# Side-chain recognition between a nanobody and a cyclase/dehydrase

The target is a cyclase/dehydrase from Actinomycetota.

Target sequence: MIEIERVGRVNAPISDVWTVVSDANRAPDWFSFADRTDVIEGTGVGQRRTQHGRWDGKRSEIDQEIIEFIPDKLIAWKHTAERLNGKPAPVYSSSSVFRIELEPDGDATIVRLRTLQQPADTLRKIAMKLFGTRDITRRMEDSLHRLRSAVDGS

Starting nanobody, numbered sequentially along the chain: QVQLQESGGGLVQAGDSLRLSCTTSGSTSGIVLTGWFRQAPGEEREFGASISRGGITNYADSVKGRFTISRDNAKNTVYLQMNSLKAEDTAVYYCAALEPVNKTGTYFEKYWGQGTQVTVSS

Co-folded model of the target and the binder:
Amino acid sequence: MIEIERVGRVNAPISDVWTVVSDANRAPDWFSFADRTDVIEGTGVGQRRTQHGRWDGKRSEIDQEIIEFIPDKLIAWKHTAERLNGKPAPVYSSSSVFRIELEPDGDATIVRLRTLQQPADTLRKIAMKLFGTRDITRRMEDSLHRLRSAVDGS
Amino acid sequence: QVQLQESGGGLVQAGDSLRLSCTTSGSTSGIVLTGWFRQAPGEEREFGASISRGGITNYADSVKGRFTISRDNAKNTVYLQMNSLKAEDTAVYYCAALEPVNKTGTYFEKYWGQGTQVTVSS
């Protein structure tokens, strides 16, 4: 299990932050992993989404299912499929989860972004540790930065 | 297209040394990590050692101190030097290599060799 996390403070009430981070349609405003996230079906736990982004010039698609949904506190999803340029991506993980955790801090909100990945094998685990964490970390930090503005402009 | 070929396996006595080679051919410039796995009869394939293009090594606890992985970039070859061999080291040894699909290192293609038998008798 490989875990990557970043924590940021957003100077806004937790309900305002929740409104932004829980809404797939707001992903382009703050979430640096996604150019767009489409809701395919459902609400709350069991909602299916497709996240669209870019990785080194390739079109990235990540199908997602919401597995935890606690208003003002926690949203998490698992990856159910991944594609690059429309083709199935090489398998790197047997389990991939992204979590957004909120905690109040007075009138502000502590936002924790976490990825939890079970590498498909030891060689991939080593490769992920050597090469794979810097870009995810950078995107998490950028997302927390952008979130501050996205909440203000709601 | 990447192809891997192991060599250097054989029958040895406990306490002996043996050197395995993994030679890579085809479009090899993209490979960033090469490793050795082993599979004893009736067991799952288990990680032994790996070496990155930059020379960073990793070892399973079961082989640490006895096995050394190295590379010769000019020959596109990765070596596994196995010292102080024990009966439990008996296995088919497989070479594997990873090539990134993207520069940021999230997705990798994996290539396997066909394996080479190492048998350590008491």

All structures and binding outcomes here are computed predictions, with no measurement behind them.

## Step 1. Position 107

The first mutation is Y to M at position 107, in CDR3, and the predicted verdict is brief: far worse. In the starting design, Y107 hydrogen bonds to target E82 and lies against that residue, L84, A89, P90 and Y92. The methionine variant cannot be placed reliably on the target. Methionine is hydrophobic but has neither a flat ring nor a hydroxyl, which suggests that nonpolar bulk alone does not satisfy this patch. The starting design remains the template, the best design so far and the basis for the next mutation.

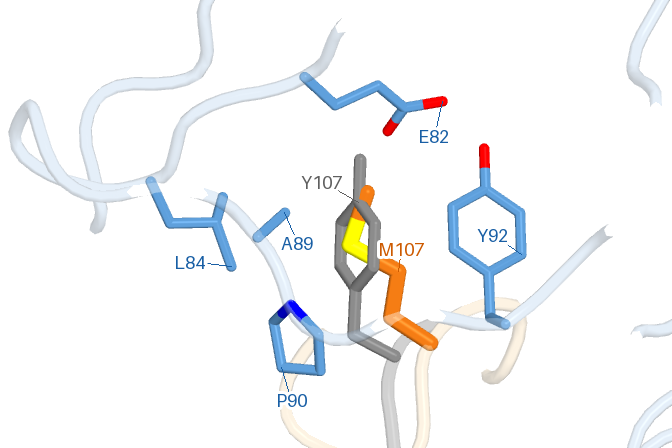
Y to M at position 107, with the old side chain in gray, the new one in orange, and target E82, L84, A89, P90 and Y92 in blue. Here and below, any dashes link polar atoms that lie close in one sampled model; the discussion ignores those that don't recur across predictions.

## Step 2. Position 35

With G to S at position 35, in CDR1, the binder loses predicted affinity. Glycine only grazes target L123, whereas serine rests against it, and binder L98 loses its contact with target R124. Since binder L33, F37 and L98 already surround L123, the added side chain may disturb a close fit. Glycine stays.

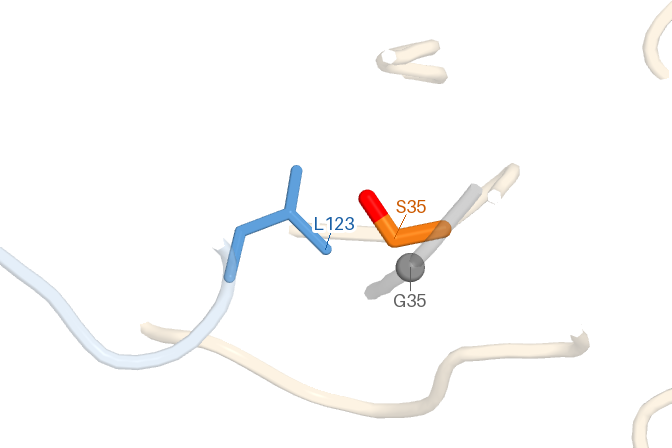
G to S at position 35, beside target L123.

## Step 3. Position 52

The variant with S to N at position 52, in CDR2, is predicted to bind the target worse. Serine makes marginal contact with target L130, and no dependable complex emerges with asparagine. A larger polar group may be awkward beside a leucine, but there are no new contacts to confirm this. The template keeps serine.

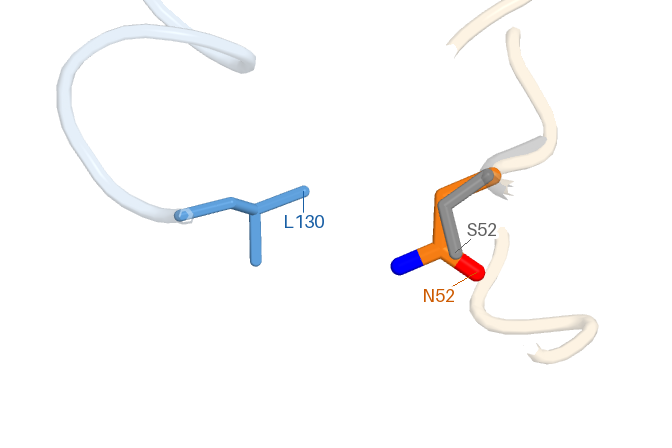
S to N at position 52, beside target L130.

## Step 4. Position 104

If T to S at position 104 is introduced, binding is expected to stay about the same. Both residues, in CDR3, lie against target W55 and D135 and make a backbone hydrogen bond to target D56. The methyl group of threonine therefore seems to add little here. The mutation is not carried forward.

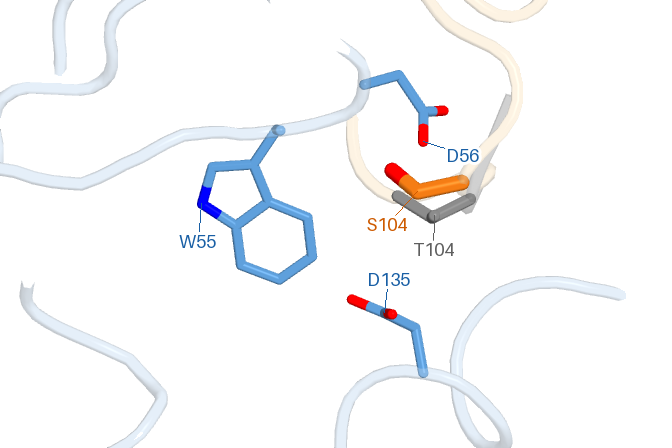
T to S at position 104, with target W55, D56 and D135.

## Step 5. Position 58

In a word, the prediction for N to K at binder position 58 is neutral. This CDR2 residue touches target I126 before and after, although binder T104 slips away from target W55. Lysine can plausibly offer its methylene groups to the isoleucine while leaving its charge in water. The template is unchanged.

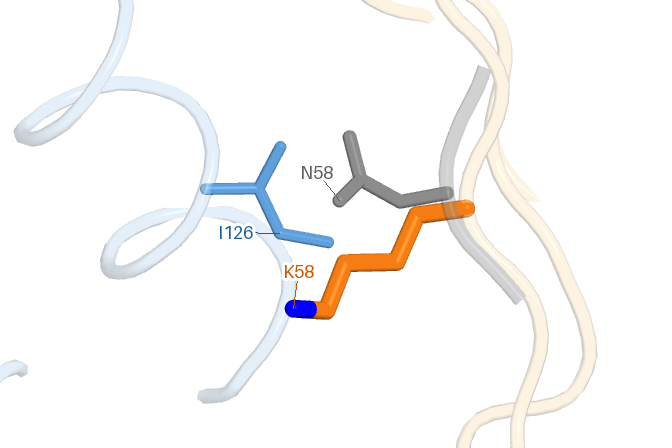
N to K at binder position 58, beside target I126.

## Step 6. Position 35

With G to W at position 35, the binder loses a great deal of predicted affinity. Where glycine just reaches target L123, tryptophan leaves the complex without a credible arrangement. Crowding is the likely cause, and it fits both substitutions at this position: the small serine carries a cost and the large indole a much greater one. Glycine is retained.

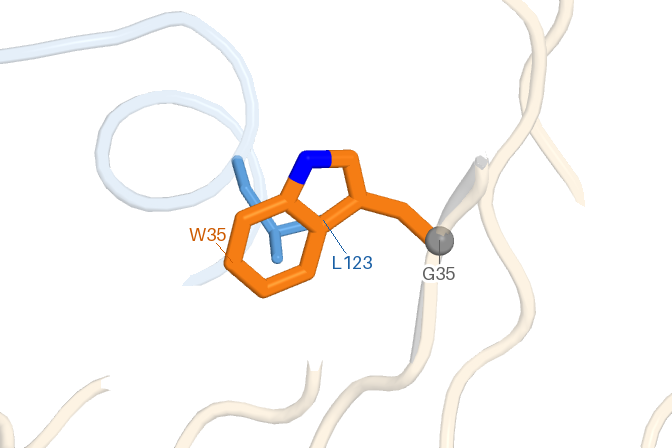
G to W at position 35 near target L123, with the variant laid onto the template's pose.

## Step 7. Positions 103 and 107

The variant combining K to R at position 103 with Y to Q at position 107 is predicted to bind far worse. In the template, K103 of CDR3 touches target D56 and hydrogen bonds to it through the backbone, while Y107 covers the patch around target E82. The variant has no trustworthy binding geometry. Arginine preserves the charge, whereas glutamine gives up the ring, so position 107 is the likelier cause, though the effects are not separated. Neither mutation is kept.

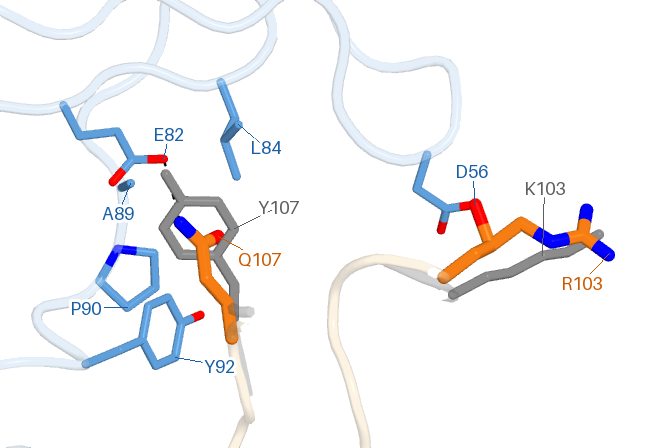
K to R at position 103 and Y to Q at position 107, with target D56, E82, L84, A89, P90 and Y92.

## Step 8. Position 102

If N to R at position 102 is introduced, binding is expected to weaken sharply. The CDR3 asparagine rests against target D56, and the arginine variant finds no convincing placement. An aspartate might seem a natural partner for arginine, but target K58 is also nearby. The long cationic side chain may be repelled by it, or may simply lack room. The template keeps asparagine.

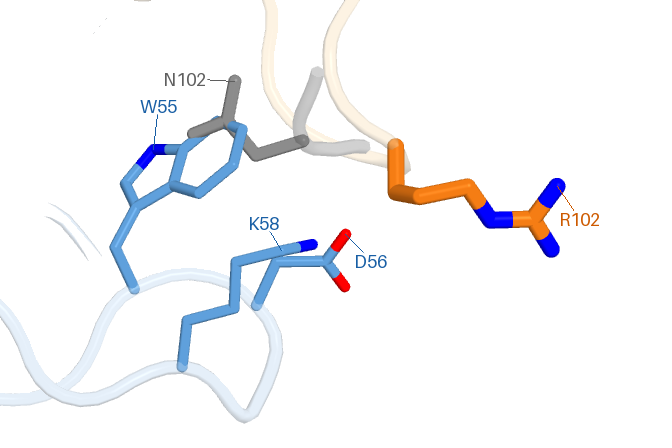
N to R at position 102, with target W55, D56 and K58.

## Step 9. Positions 103 and 110

For K to N at position 103 together with K to W at position 110, the prediction comes down to two words: much worse. Binder K103 contacts target D56, while K110, also in CDR3, forms a salt bridge with target D121 and lies against the like-charged R124. The variant's position on the target is uncertain. Lost positive charge and the bulk of the indole are both possible causes, and neither mutation can be singled out. Both are dropped.

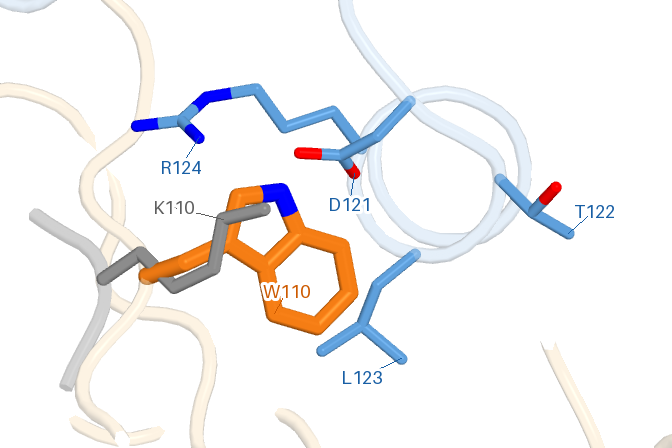
K to W at position 110 near target D121, T122, L123 and R124, with the variant laid onto the template's pose.

## Step 10. Positions 104 and 107

With T to S at position 104 and Y to E at position 107, the binder loses much of its predicted affinity. The template's contacts, from T104 around target W55 and from Y107 around target E82, give way to a poorly defined complex. Serine alone is neutral in step 4, so suspicion falls on glutamate, which removes the ring and would bring a negative charge toward E82. The template stands.

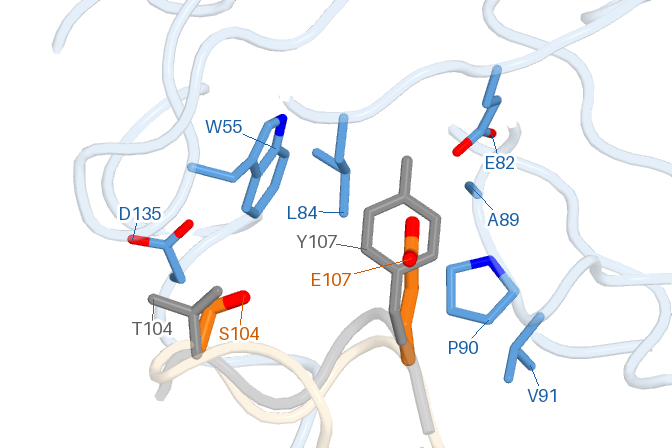
T to S at position 104 and Y to E at position 107, with target W55, E82, L84, A89, P90, V91 and D135.

## Step 11. Position 110

The variant with K to L at position 110 is predicted to bind about as well as the template. Leucine still touches target R124, but both the salt bridge to target D121 and the like-charge pairing with R124 disappear, and these changes may offset each other. Binder T104 also parts from target W55, and binder F108 from target F131. Loss of the salt bridge alone thus seems unlikely to explain step 9. Lysine stays.

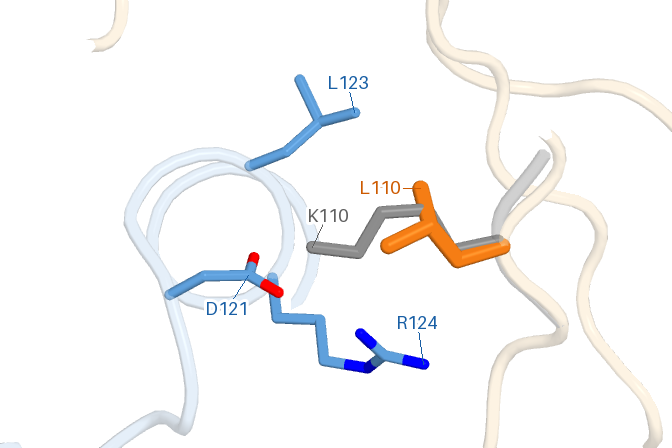
K to L at position 110, with target D121, L123 and R124.

## Step 12. Position 107

If Y to E at position 107 is introduced alone, binding is expected to weaken greatly. Without the tyrosine's hydrogen bond to target E82 and its packing across the neighboring residues, no reliable complex is obtained. This mutation is enough to account for step 10. A carboxylate appears ill suited to a largely nonpolar patch that already holds an acid, and the template keeps tyrosine.

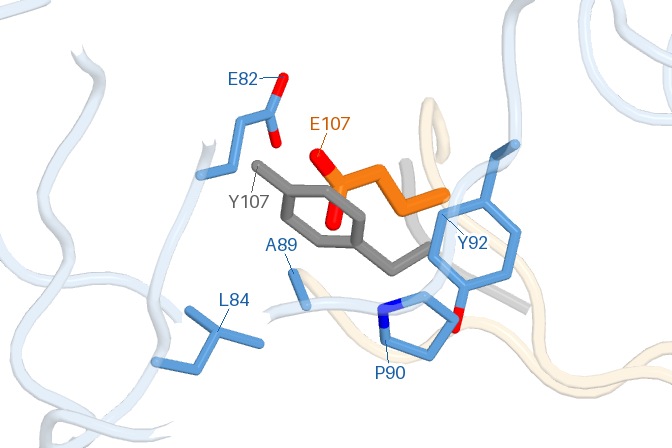
Y to E at position 107, with target E82, L84, A89, P90 and Y92.

## Step 13. Positions 104 and 107

One word sums up the prediction for T to Y at position 104 with Y to W at position 107: worse. Binder Y104 keeps contact with target D135 and reaches R134, but gives up W55 and the backbone hydrogen bond to D56. Binder W107 still hydrogen bonds to target E82 and covers L84, A89 and Y92, exchanging P90 for W55. Binder F108 loses target F131.

The setback is milder than with the nonaromatic replacements at 107, perhaps because tryptophan also pairs a ring with a hydrogen bond donor. Either mutation could be responsible for the loss, and neither is adopted.

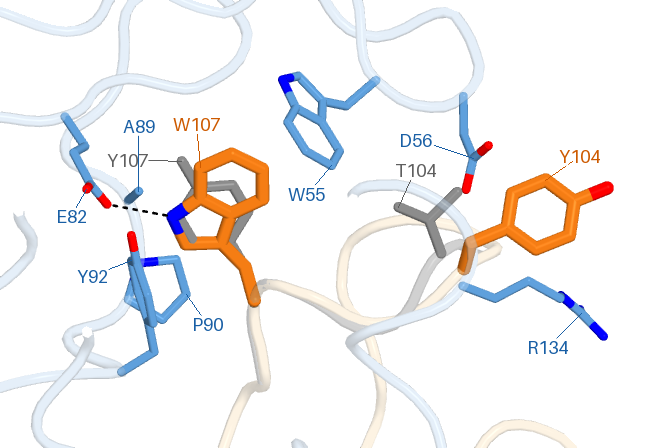
T to Y at position 104 and Y to W at position 107, with target W55, D56, E82, A89, P90, Y92 and R134.

## Step 14. Positions 103 and 107

With K to F at position 103 and Y to I at position 107, the binder suffers a large loss of predicted affinity. Residues that meet target D56 and E82 become purely hydrophobic, and the variant's contacts cannot be assigned with confidence. Isoleucine lacks a ring and a donor, as methionine does in step 1, although phenylalanine beside an aspartate may also contribute. The template is unchanged.

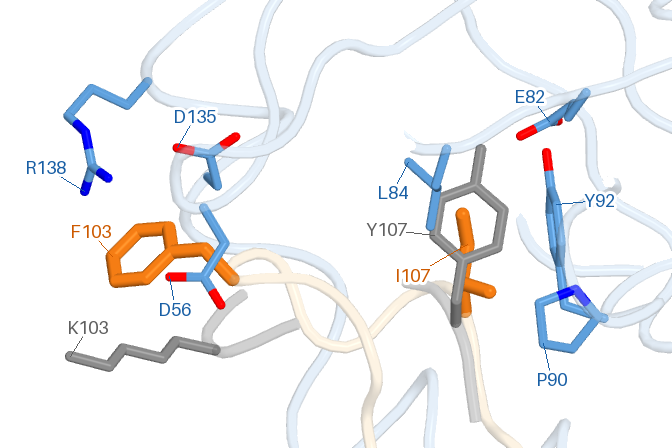
K to F at position 103 and Y to I at position 107, with target D56, E82, L84, P90, Y92, D135 and R138.

## Step 15. Position 108

The variant with F to Y at position 108, in CDR3, is predicted to bind the target better. Tyrosine preserves the backbone hydrogen bond to target R124 and the contact with A127, but no longer lies against F131. No partner appears for the new hydroxyl, so the contacts do not explain the gain. This variant becomes the template.

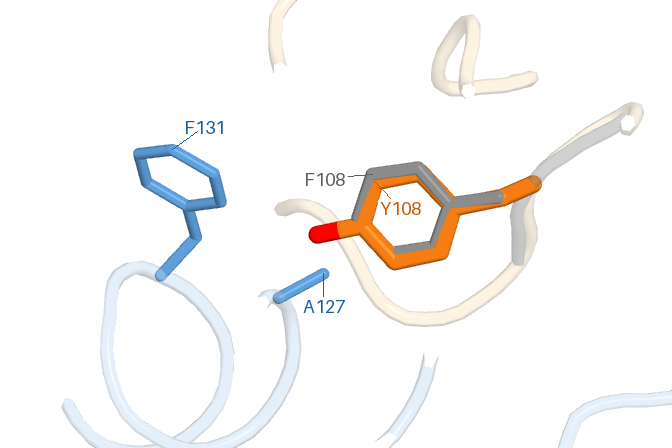
F to Y at position 108, with target A127 and F131.

## Step 16. Positions 104 and 107

If T to S at position 104 and Y to E at position 107 are introduced into the new template, binding is expected to fall steeply. This time the modelled complex can be examined. Binder E107 sits close to the like charge of target E82 and retains packing only with Y92. Binder S104 loses the backbone hydrogen bond to target D56 and merely brushes D135 and its surroundings. Binder V101 separates from target K58 and P90, and binder N102 from D56. A mismatch at 107 seems to loosen much of the loop. Both mutations are discarded.

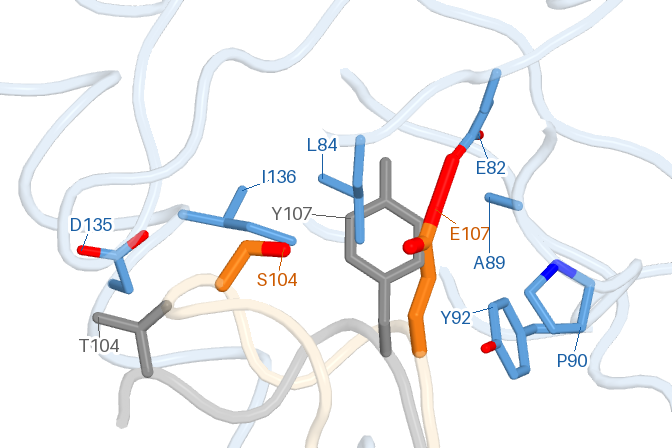
T to S at position 104 and Y to E at position 107, with target E82, L84, A89, P90, Y92, D135 and I136.

## Step 17. Positions 58 and 102

For N to Q at binder position 58 with N to T at position 102, the one-word prediction is better. Glutamine touches target I126 as asparagine does. Threonine extends the contact at 102 from target D56 to target W55 and K58. Meanwhile, binder T104 loses its backbone hydrogen bond to D56, and binder K110 stops packing against target R124. The compact, branched threonine may fit this surface more closely, but neither mutation is tested alone, so the gain belongs to the pair. Both enter the template.

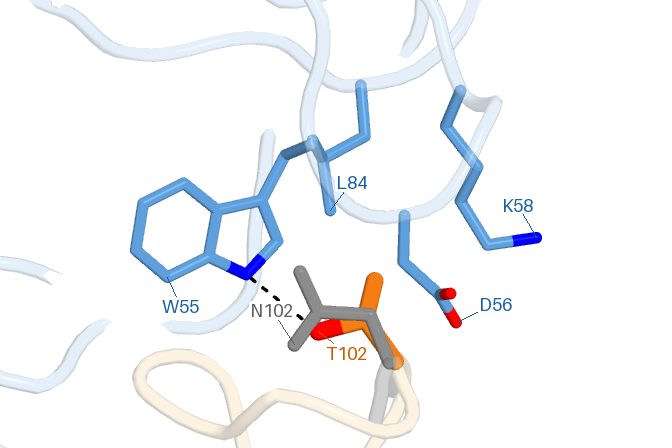
N to T at position 102, with target W55, D56 and K58.

## Step 18. Position 108

With Y to F at position 108, a return to the original residue, the binder loses predicted affinity. Phenylalanine keeps the interactions with target R124 and A127 and recovers F131, while binder E109 gains contact with target P90. The added contacts do not explain the loss, but the result agrees with step 15: tyrosine is preferred in both backgrounds. The template keeps Y108.

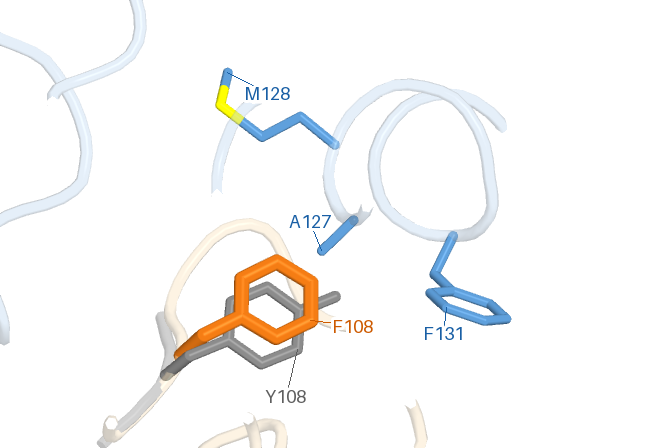
Y to F at position 108, with target A127, M128 and F131.

## The resulting design and what the target favors

The best design carries N to Q at position 58, N to T at position 102 and F to Y at position 108. It is predicted to bind far better than the starting nanobody, with moderate confidence in the modelled interface.

Final sequence: QVQLQESGGGLVQAGDSLRLSCTTSGSTSGIVLTGWFRQAPGEEREFGASISRGGITQYADSVKGRFTISRDNAKNTVYLQMNSLKAEDTAVYYCAALEPVTKTGTYYEKYWGQGTQVTVSS

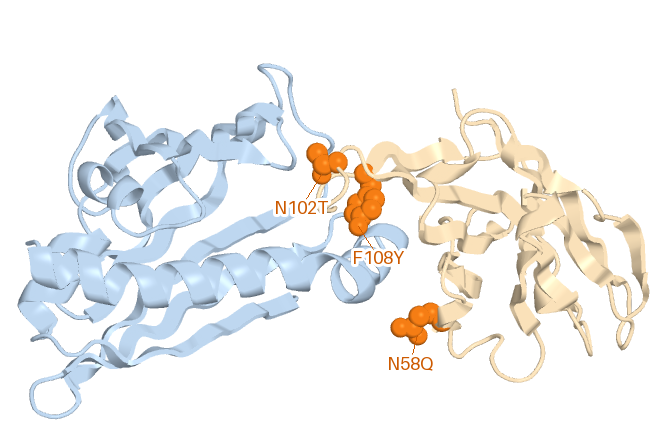
The final complex, with the target in pale blue, the binder in pale orange and the side chains that differ from the start as orange spheres.

The predictions favor a binder that covers the target's helical surface from T122 to F131 with nonpolar side chains, here V32, L33, F37, F47, I56 and L98, although these positions are not themselves varied. Beside them, small residues do best: glycine at 35, and serine rather than asparagine at 52. Binder position 58 accepts several polar side chains against target I126.

In CDR3, the clearest preference is for tyrosine at 107, apparently because it supplies both a ring for the patch around target P90 and Y92 and a hydrogen bond to E82. Tyrosine is also favored over phenylalanine at 108. Near target W55, D56 and K58, the favored design has a compact, uncharged threonine at 102, tested only together with Q58, and a backbone hydrogen bond from K103. Serine at 104 and leucine at 110 are tolerated without benefit. The changes to avoid, on these predictions, are added bulk at 35, arginine at 102, and an acidic or other nonaromatic residue at 107.